# Nanobody substitutions against a Fur family regulator

The target was a Fur family transcriptional regulator from Clostridium sardiniense.

Target sequence: MDIEKILKDKNMKITKARMKILMILINEKEGMTAEELFDICRDENININLSTVYRTLDSFCDNNIIDKYLLEDGVSSYKLHSESHKHLLECDICHKEVEMPCPIGQIEELIKRQTGFTLTEHNIEIKGICEACKKTSQK

Starting nanobody (the binder, numbered sequentially along its chain): QVQLQESGGGLVQAGGSLRLSCAASGSTISLASMTWYRQAPGKQREWVATMRTNGRLKYASSVEGRFTLSRDNAKNTVYLQMNSLKPEDTAVYYCNLWINLKDYWGQGTQVTVSS

All structures and binding changes described here came from computational prediction, and none was measured.

## 1. Positions 32 and 100

The starting design received A to T at position 32 (CDR1) and N to L at position 100 (CDR3). A32 had only grazed target N27. N100 had hydrogen-bonded to target M1 and, through its backbone, to I26 and N27.

Predicted binding was reduced. The mutant could not be placed reliably on the target, leaving the cause unclear, and the starting design remained the running best.

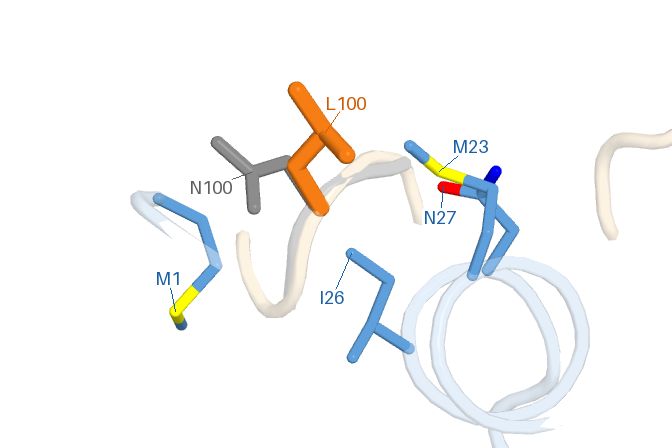
N to L at position 100 near target M1, I26 and N27, with the old side chain gray, the new one orange and target residues blue. These views use one predicted model apiece and draw its polar contacts as dashes; the text follows the consensus of the predictions, so the two can differ.

## 2. Positions 52 and 101

The substitutions were R to A at position 52 (CDR2) and L to N at position 101 (CDR3). R52 had formed salt bridges with target E28, E30 and E36. L101 had rested against target M1, I26 and L80.

The modelled interface deteriorated, with no dependable pose, and neither substitution was kept. Removing a positive charge from an acidic patch, or a hydrocarbon from a nonpolar one, could have been responsible.

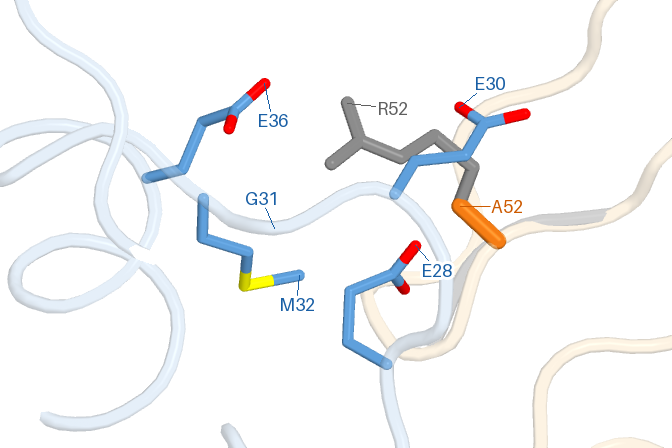
R to A at position 52, overlaid on the earlier pose beside target E28, E30 and E36.

## 3. Positions 54 and 98

This mutant combined N to S at position 54 (CDR2) with W to E at position 98 (CDR3). N54 had touched target M32 and I40, while W98 had lain across target N27, E28 and K29.

The pair was expected to reduce affinity and was dropped. The pose was uncertain, but exchanging a broad ring for an acid near target E28 was a plausible cause.

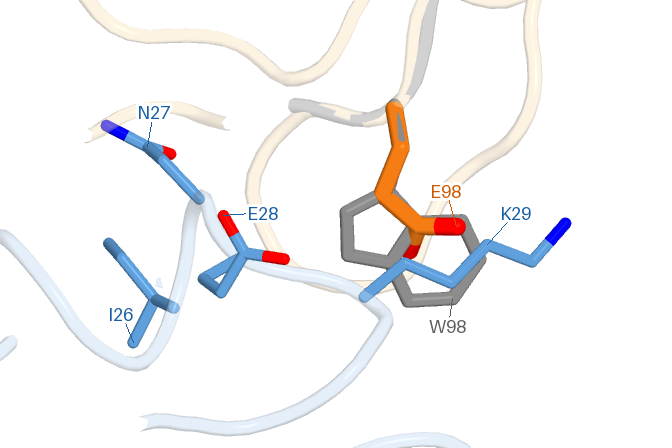
W to E at position 98, overlaid on the earlier pose beside target N27, E28 and K29.

## 4. Positions 33 and 101

S to L at position 33 (CDR1) accompanied L to W at position 101. S33 had shared a backbone hydrogen bond with target N27. L101 had done so with target I26, besides contacting M1 and L80.

Predicted binding was reduced, so the running best stood. No trustworthy pose emerged. Both substitutions added bulk where the two backbones met, and either might have held them apart.

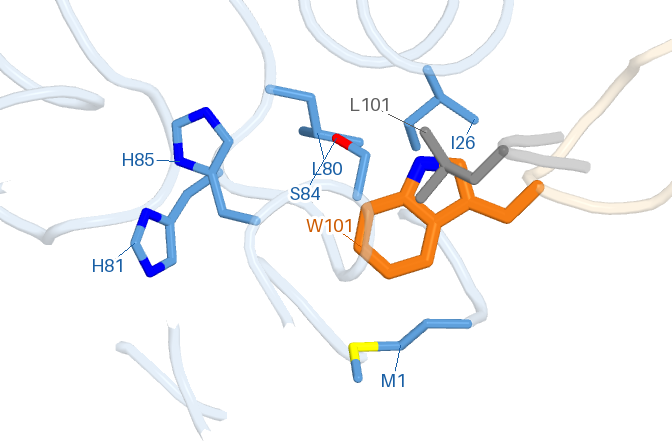
L to W at position 101, with target M1, I26, L80 and H85.

## 5. Positions 32 and 58

This mutant carried A to L at position 32 and K to H at position 58 (CDR2). A32 had lightly brushed target N27, and K58 had formed a salt bridge with target E30.

Predicted binding was essentially unchanged, and the mutant was not adopted. L32 settled against target N27, but H58 made no lasting contact. Binder R52 also lost its bridge to target E30, and L31 its hydrogen bond to target N27. Better packing may have offset these losses.

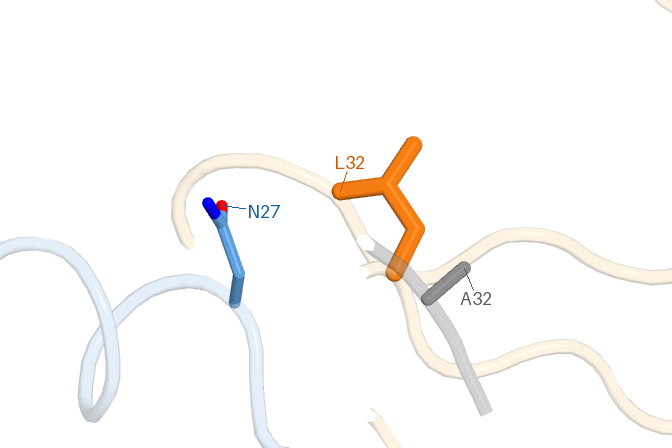
A to L at position 32, next to target N27.

## 6. Positions 52 and 54

R to K at position 52 was paired with N to S at position 54. R52 had bridged target E28, E30 and E36 and hydrogen-bonded to the G31 backbone. N54 had touched target M32 and I40.

The modelled interface improved, making this the running best. K52 kept the bond to target G31 but bridged only E36, while S54 gained a hydrogen bond to that same glutamate. A better fit around E36 may have outweighed the lost bridges, though neither substitution was tested alone.

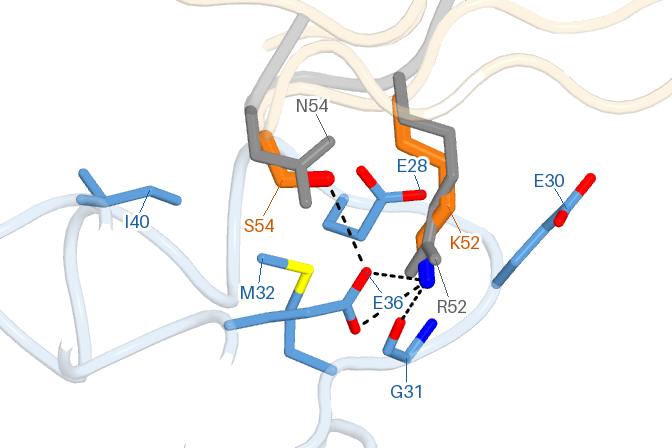
R to K at position 52 and N to S at position 54, with target E28, G31, E36 and I40.

## 7. Positions 56 and 99

The substitutions were R to P at position 56 (CDR2) and I to L at position 99 (CDR3). In the running best, R56 had only skimmed target E36, and I99 had been similarly peripheral to target I26 and N27.

Predicted binding was sharply reduced, no reliable pose was found, and both were discarded. Such faint contacts did not explain the loss. Proline restricts the backbone and might have distorted CDR2.

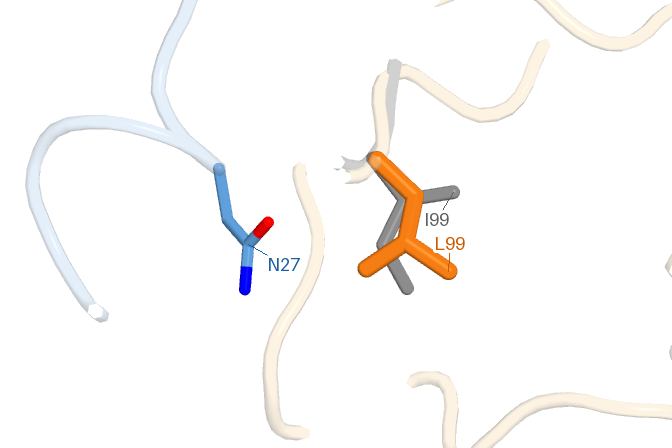
I to L at position 99, near target N27.

## 8. Positions 98 and 99

W to V at position 98 came with I to L at position 99. W98 had covered target N27, E28 and K29 and hydrogen-bonded to the I26 backbone. I99 had hardly reached the target.

This mutant was expected to reduce affinity and was set aside. Its placement was uncertain. Valine probably could not cover the same surface as the ring, although L99 may also have contributed.

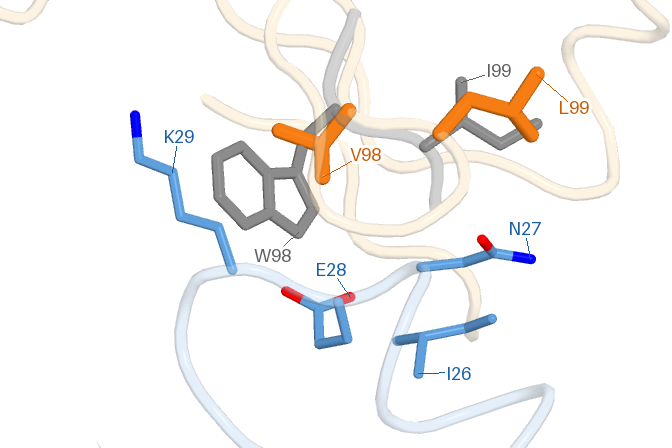
W to V at position 98 and I to L at position 99, overlaid on the earlier pose beside target I26 through K29.

## 9. Positions 56 and 102

R to H at position 56 was combined with K to R at position 102 (CDR3). R56 had grazed target E36, and K102 had made no persistent contact.

Predicted binding stayed about the same, as did the running best. H56 remained marginal to target E36 and R102 found no steady partner, suggesting that neither side chain contributed much here.

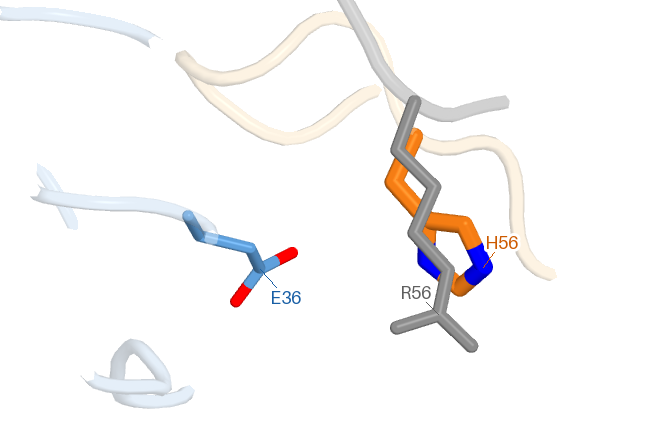
R to H at position 56, near target E36.

## 10. Positions 52 and 103

This mutant carried K to R at position 52 and D to I at position 103 (CDR3). K52 had engaged target E28, G31 and E36, and D103 had formed a salt bridge with target K29.

The modelled interface deteriorated badly, leaving no credible pose, and the pair was rejected. Arginine had been accommodated at 52 in the starting design, so losing the bridge to target K29 was the likelier cause, though it was not isolated.

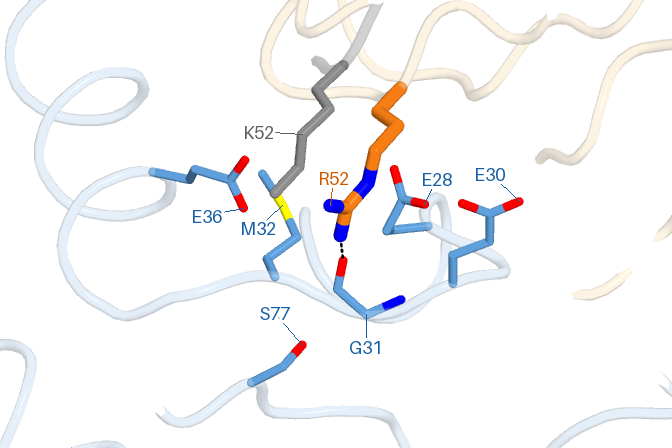
K to R at position 52, among target E28, E30, G31 and E36.

## 11. Position 53

The only substitution was T to I at position 53 (CDR2). T53 had touched target N27 and hydrogen-bonded to E28 through both its backbone and its side chain.

Predicted binding was improved, and I53 entered the running best. It kept the backbone bond and sat against both target N27 and E28, while binder S54 lost contact with target I40. Added nonpolar surface apparently mattered more than the hydroxyl's hydrogen bond.

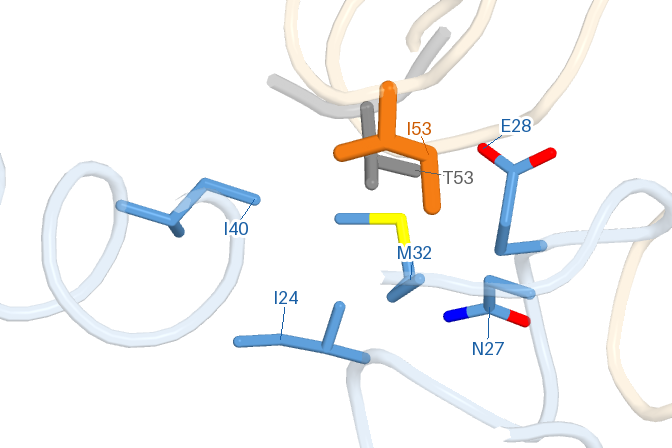
T to I at position 53, with target I24, N27, E28 and I40.

## 12. Positions 98 and 101

W to Y at position 98 accompanied L to T at position 101. W98 had spanned target N27, E28 and K29. L101 had contacted target M1, I26 and L80.

Together they were expected to enhance affinity, and both were carried forward. Y98 covered the same residues, consistent with a preference for an aromatic ring. T101 lost target L80 but kept M1 and the backbone bond to I26, and binder S33 gained a hydrogen bond to the target K29 backbone. Smaller side chains may have let the binder sit closer.

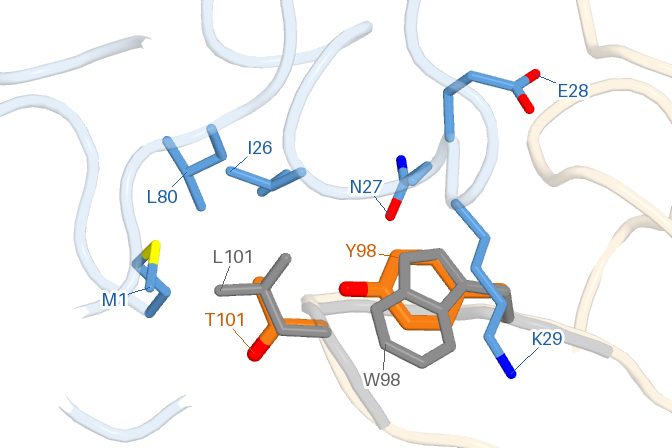
W to Y at position 98 and L to T at position 101, with the old binder overlaid on the new pose beside target M1, I26 through K29 and L80.

## 13. Positions 31 and 99

The substitutions were L to K at position 31 (CDR1) and I to K at position 99. L31 had hydrogen-bonded through its backbone to target N27, and I99 had brushed target I26 and N27.

The modelled interface improved, and this mutant became the running best. K31 formed a salt bridge with target E44, despite lying near the like-charged target K20. K99 stayed peripheral, and binder S33 switched its hydrogen bond from target K29 to E28. The new bridge was a plausible, unconfirmed source of the gain.

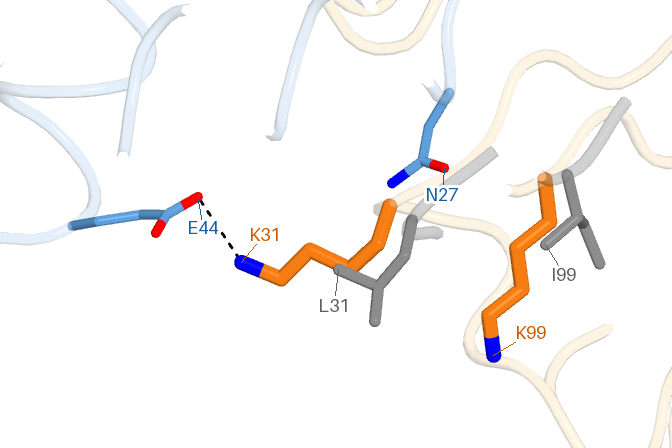
L to K at position 31 and I to K at position 99, with target N27 and E44.

## 14. Positions 50 and 98

T to I at position 50 (CDR2) was paired with Y to D at position 98. T50 had rested against target E30, and Y98 against target N27, E28 and K29.

Predicted binding was greatly reduced, and neither was retained. No pose could be trusted. As in mutant 3, an acid had replaced the ring near target E28, a likely liability, but I50 could have shared the blame.

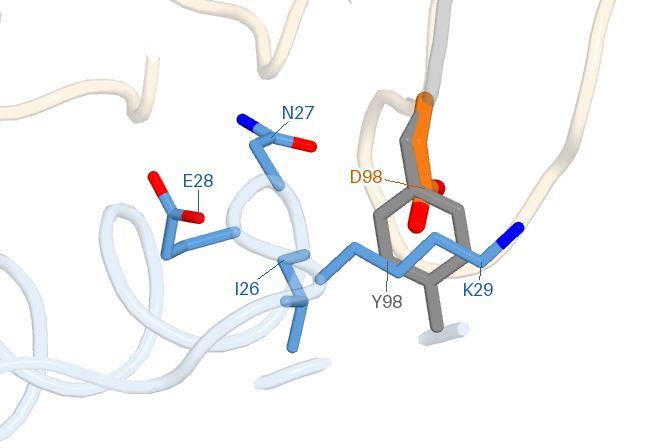
Y to D at position 98, overlaid on the earlier pose beside target N27, E28 and K29.

## 15. Positions 32 and 100

This mutant combined A to H at position 32 with N to G at position 100. A32 had scarcely reached target N27. N100 had contacted target M1 and made backbone hydrogen bonds to I26 and N27.

Predicted binding was improved, giving a new running best. H32 lay against target N27, and G100 kept the backbone bonds while giving up target M1. Binder Y98 gained contact with target I26, and S33 switched back from target E28 to the K29 backbone. Glycine may have eased the CDR3 turn, which would also fit the poor result with leucine in mutant 1, but its effect was not separated from that of H32.

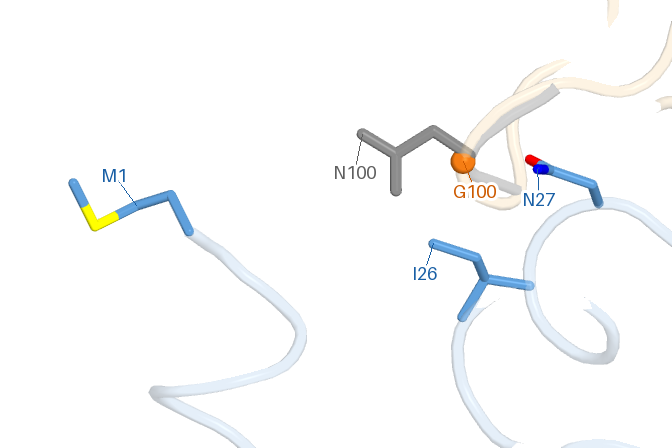
N to G at position 100, beside target M1, I26 and N27.

## 16. Positions 33 and 99

S to N at position 33 came with K to L at position 99. S33 had touched target E28 and hydrogen-bonded to the N27 and K29 backbones. K99 had grazed target I26 and N27.

A large drop in affinity was predicted, and the running best was kept. N33 hydrogen-bonded to target E28 instead of K29, while L99 remained marginal. Binder framework residue Y37 lost its hydrogen bond to target K29, and Y98 lost contact with target I26. Asparagine may have been too large, although every mutant containing L99 had also fared worse.

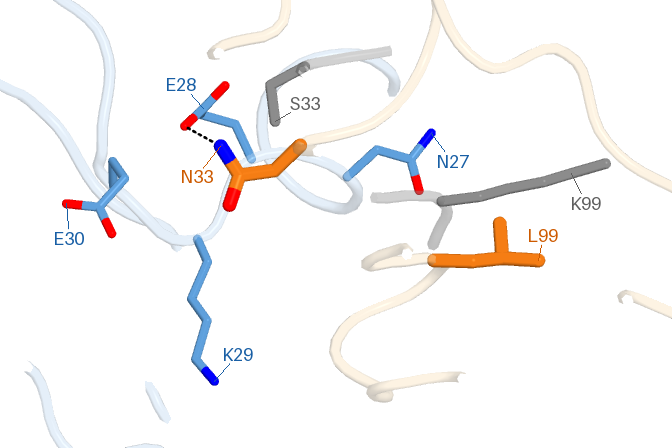
S to N at position 33 and K to L at position 99, with target N27 through E30.

## 17. Position 33

S to D at position 33 was tested alone. S33 had sat against target E28, hydrogen-bonded to the backbone on either side of it.

The modelled interface deteriorated severely, so serine stayed. D33 kept those bonds but placed a negative charge beside target E28, and the pose shifted. Binder K52 gained salt bridges to target E28 and E30, yet it and T50 lost packing in that area. Repulsion and added bulk probably outweighed the new bridges.

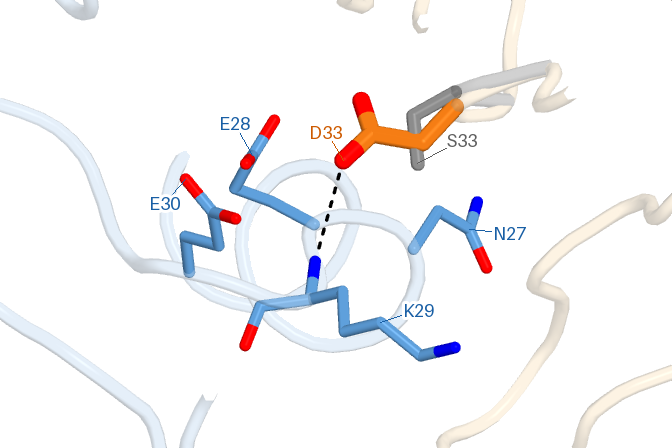
S to D at position 33, with the old binder overlaid on the new pose beside target N27 through E30.

## 18. Positions 31 and 50

The substitutions were K to M at position 31 and T to E at position 50. K31 had bridged target E44 near K20, and T50 had touched target E30.

This pair was expected to reduce affinity and was not kept. M31 made a backbone hydrogen bond to target N27 but could not replace the salt bridge. E50 lay close to target E28 and E30, and the pose shifted, taking binder K52 off target E30 and Y98 off target I26. Lost attraction and new repulsion could both have contributed.

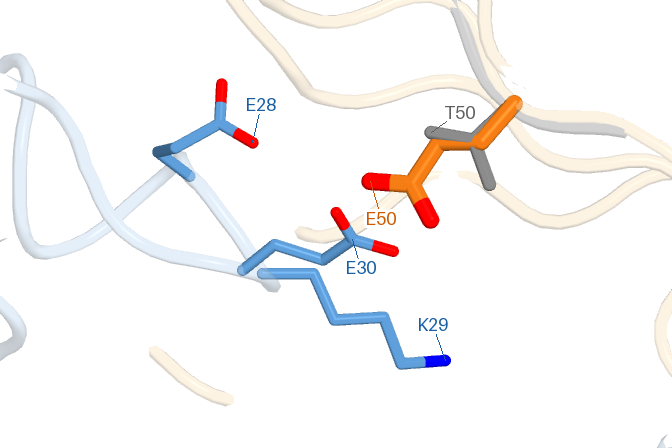
T to E at position 50, with the old binder overlaid on the new pose beside target E28, K29 and E30.

## The final design

Mutant 15 was the best overall, with a confidently modelled interface and predicted binding far better than the start. It carried K31, H32, K52, I53, S54, Y98, K99, G100 and T101 from mutants 6, 11, 12, 13 and 15.

Final sequence: QVQLQESGGGLVQAGGSLRLSCAASGSTISKHSMTWYRQAPGKQREWVATMKISGRLKYASSVEGRFTLSRDNAKNTVYLQMNSLKPEDTAVYYCNLYKGTKDYWGQGTQVTVSS

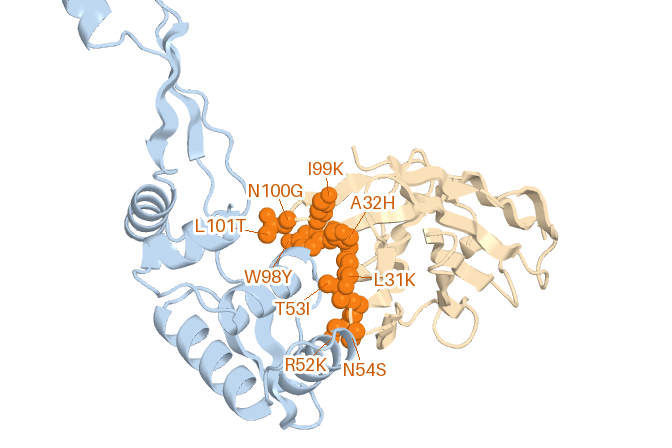
The whole final complex, with the target pale blue, the binder pale orange and side chains that differ from the start as orange spheres.

## What the predictions favored

The interface centred on target I26 through G31, held by backbone hydrogen bonds from binder positions 33, 53, 100 and 101. The predictions favored serine at 33, glycine at 100 and threonine at 101, all compact residues. They also favored an aromatic ring at 98 to cover target I26 through K29, and isoleucine at 53, which in the final design reached target I24 and I40. Only I53 showed its benefit in isolation.

Around this core, the predictions favored complementary charges: binder K31 facing target E44, K52 facing E36, and D103 facing K29. Binder S54 added a hydrogen bond to target E36, and H32 added packing against target N27. Binder R56 and K58 bridged target E36 and E30, but mutants with histidine at either position were about neutral.

The clearest thing to avoid was an acid near target E28 and E30, shown directly at binder position 33 and suggested at 50 and 98. Larger side chains at 33, loss of the ring at 98, loss of charge at 52 or 103, proline at 56 and leucine at 99 also accompanied weaker predicted binding, though mostly in paired substitutions that left their individual roles uncertain.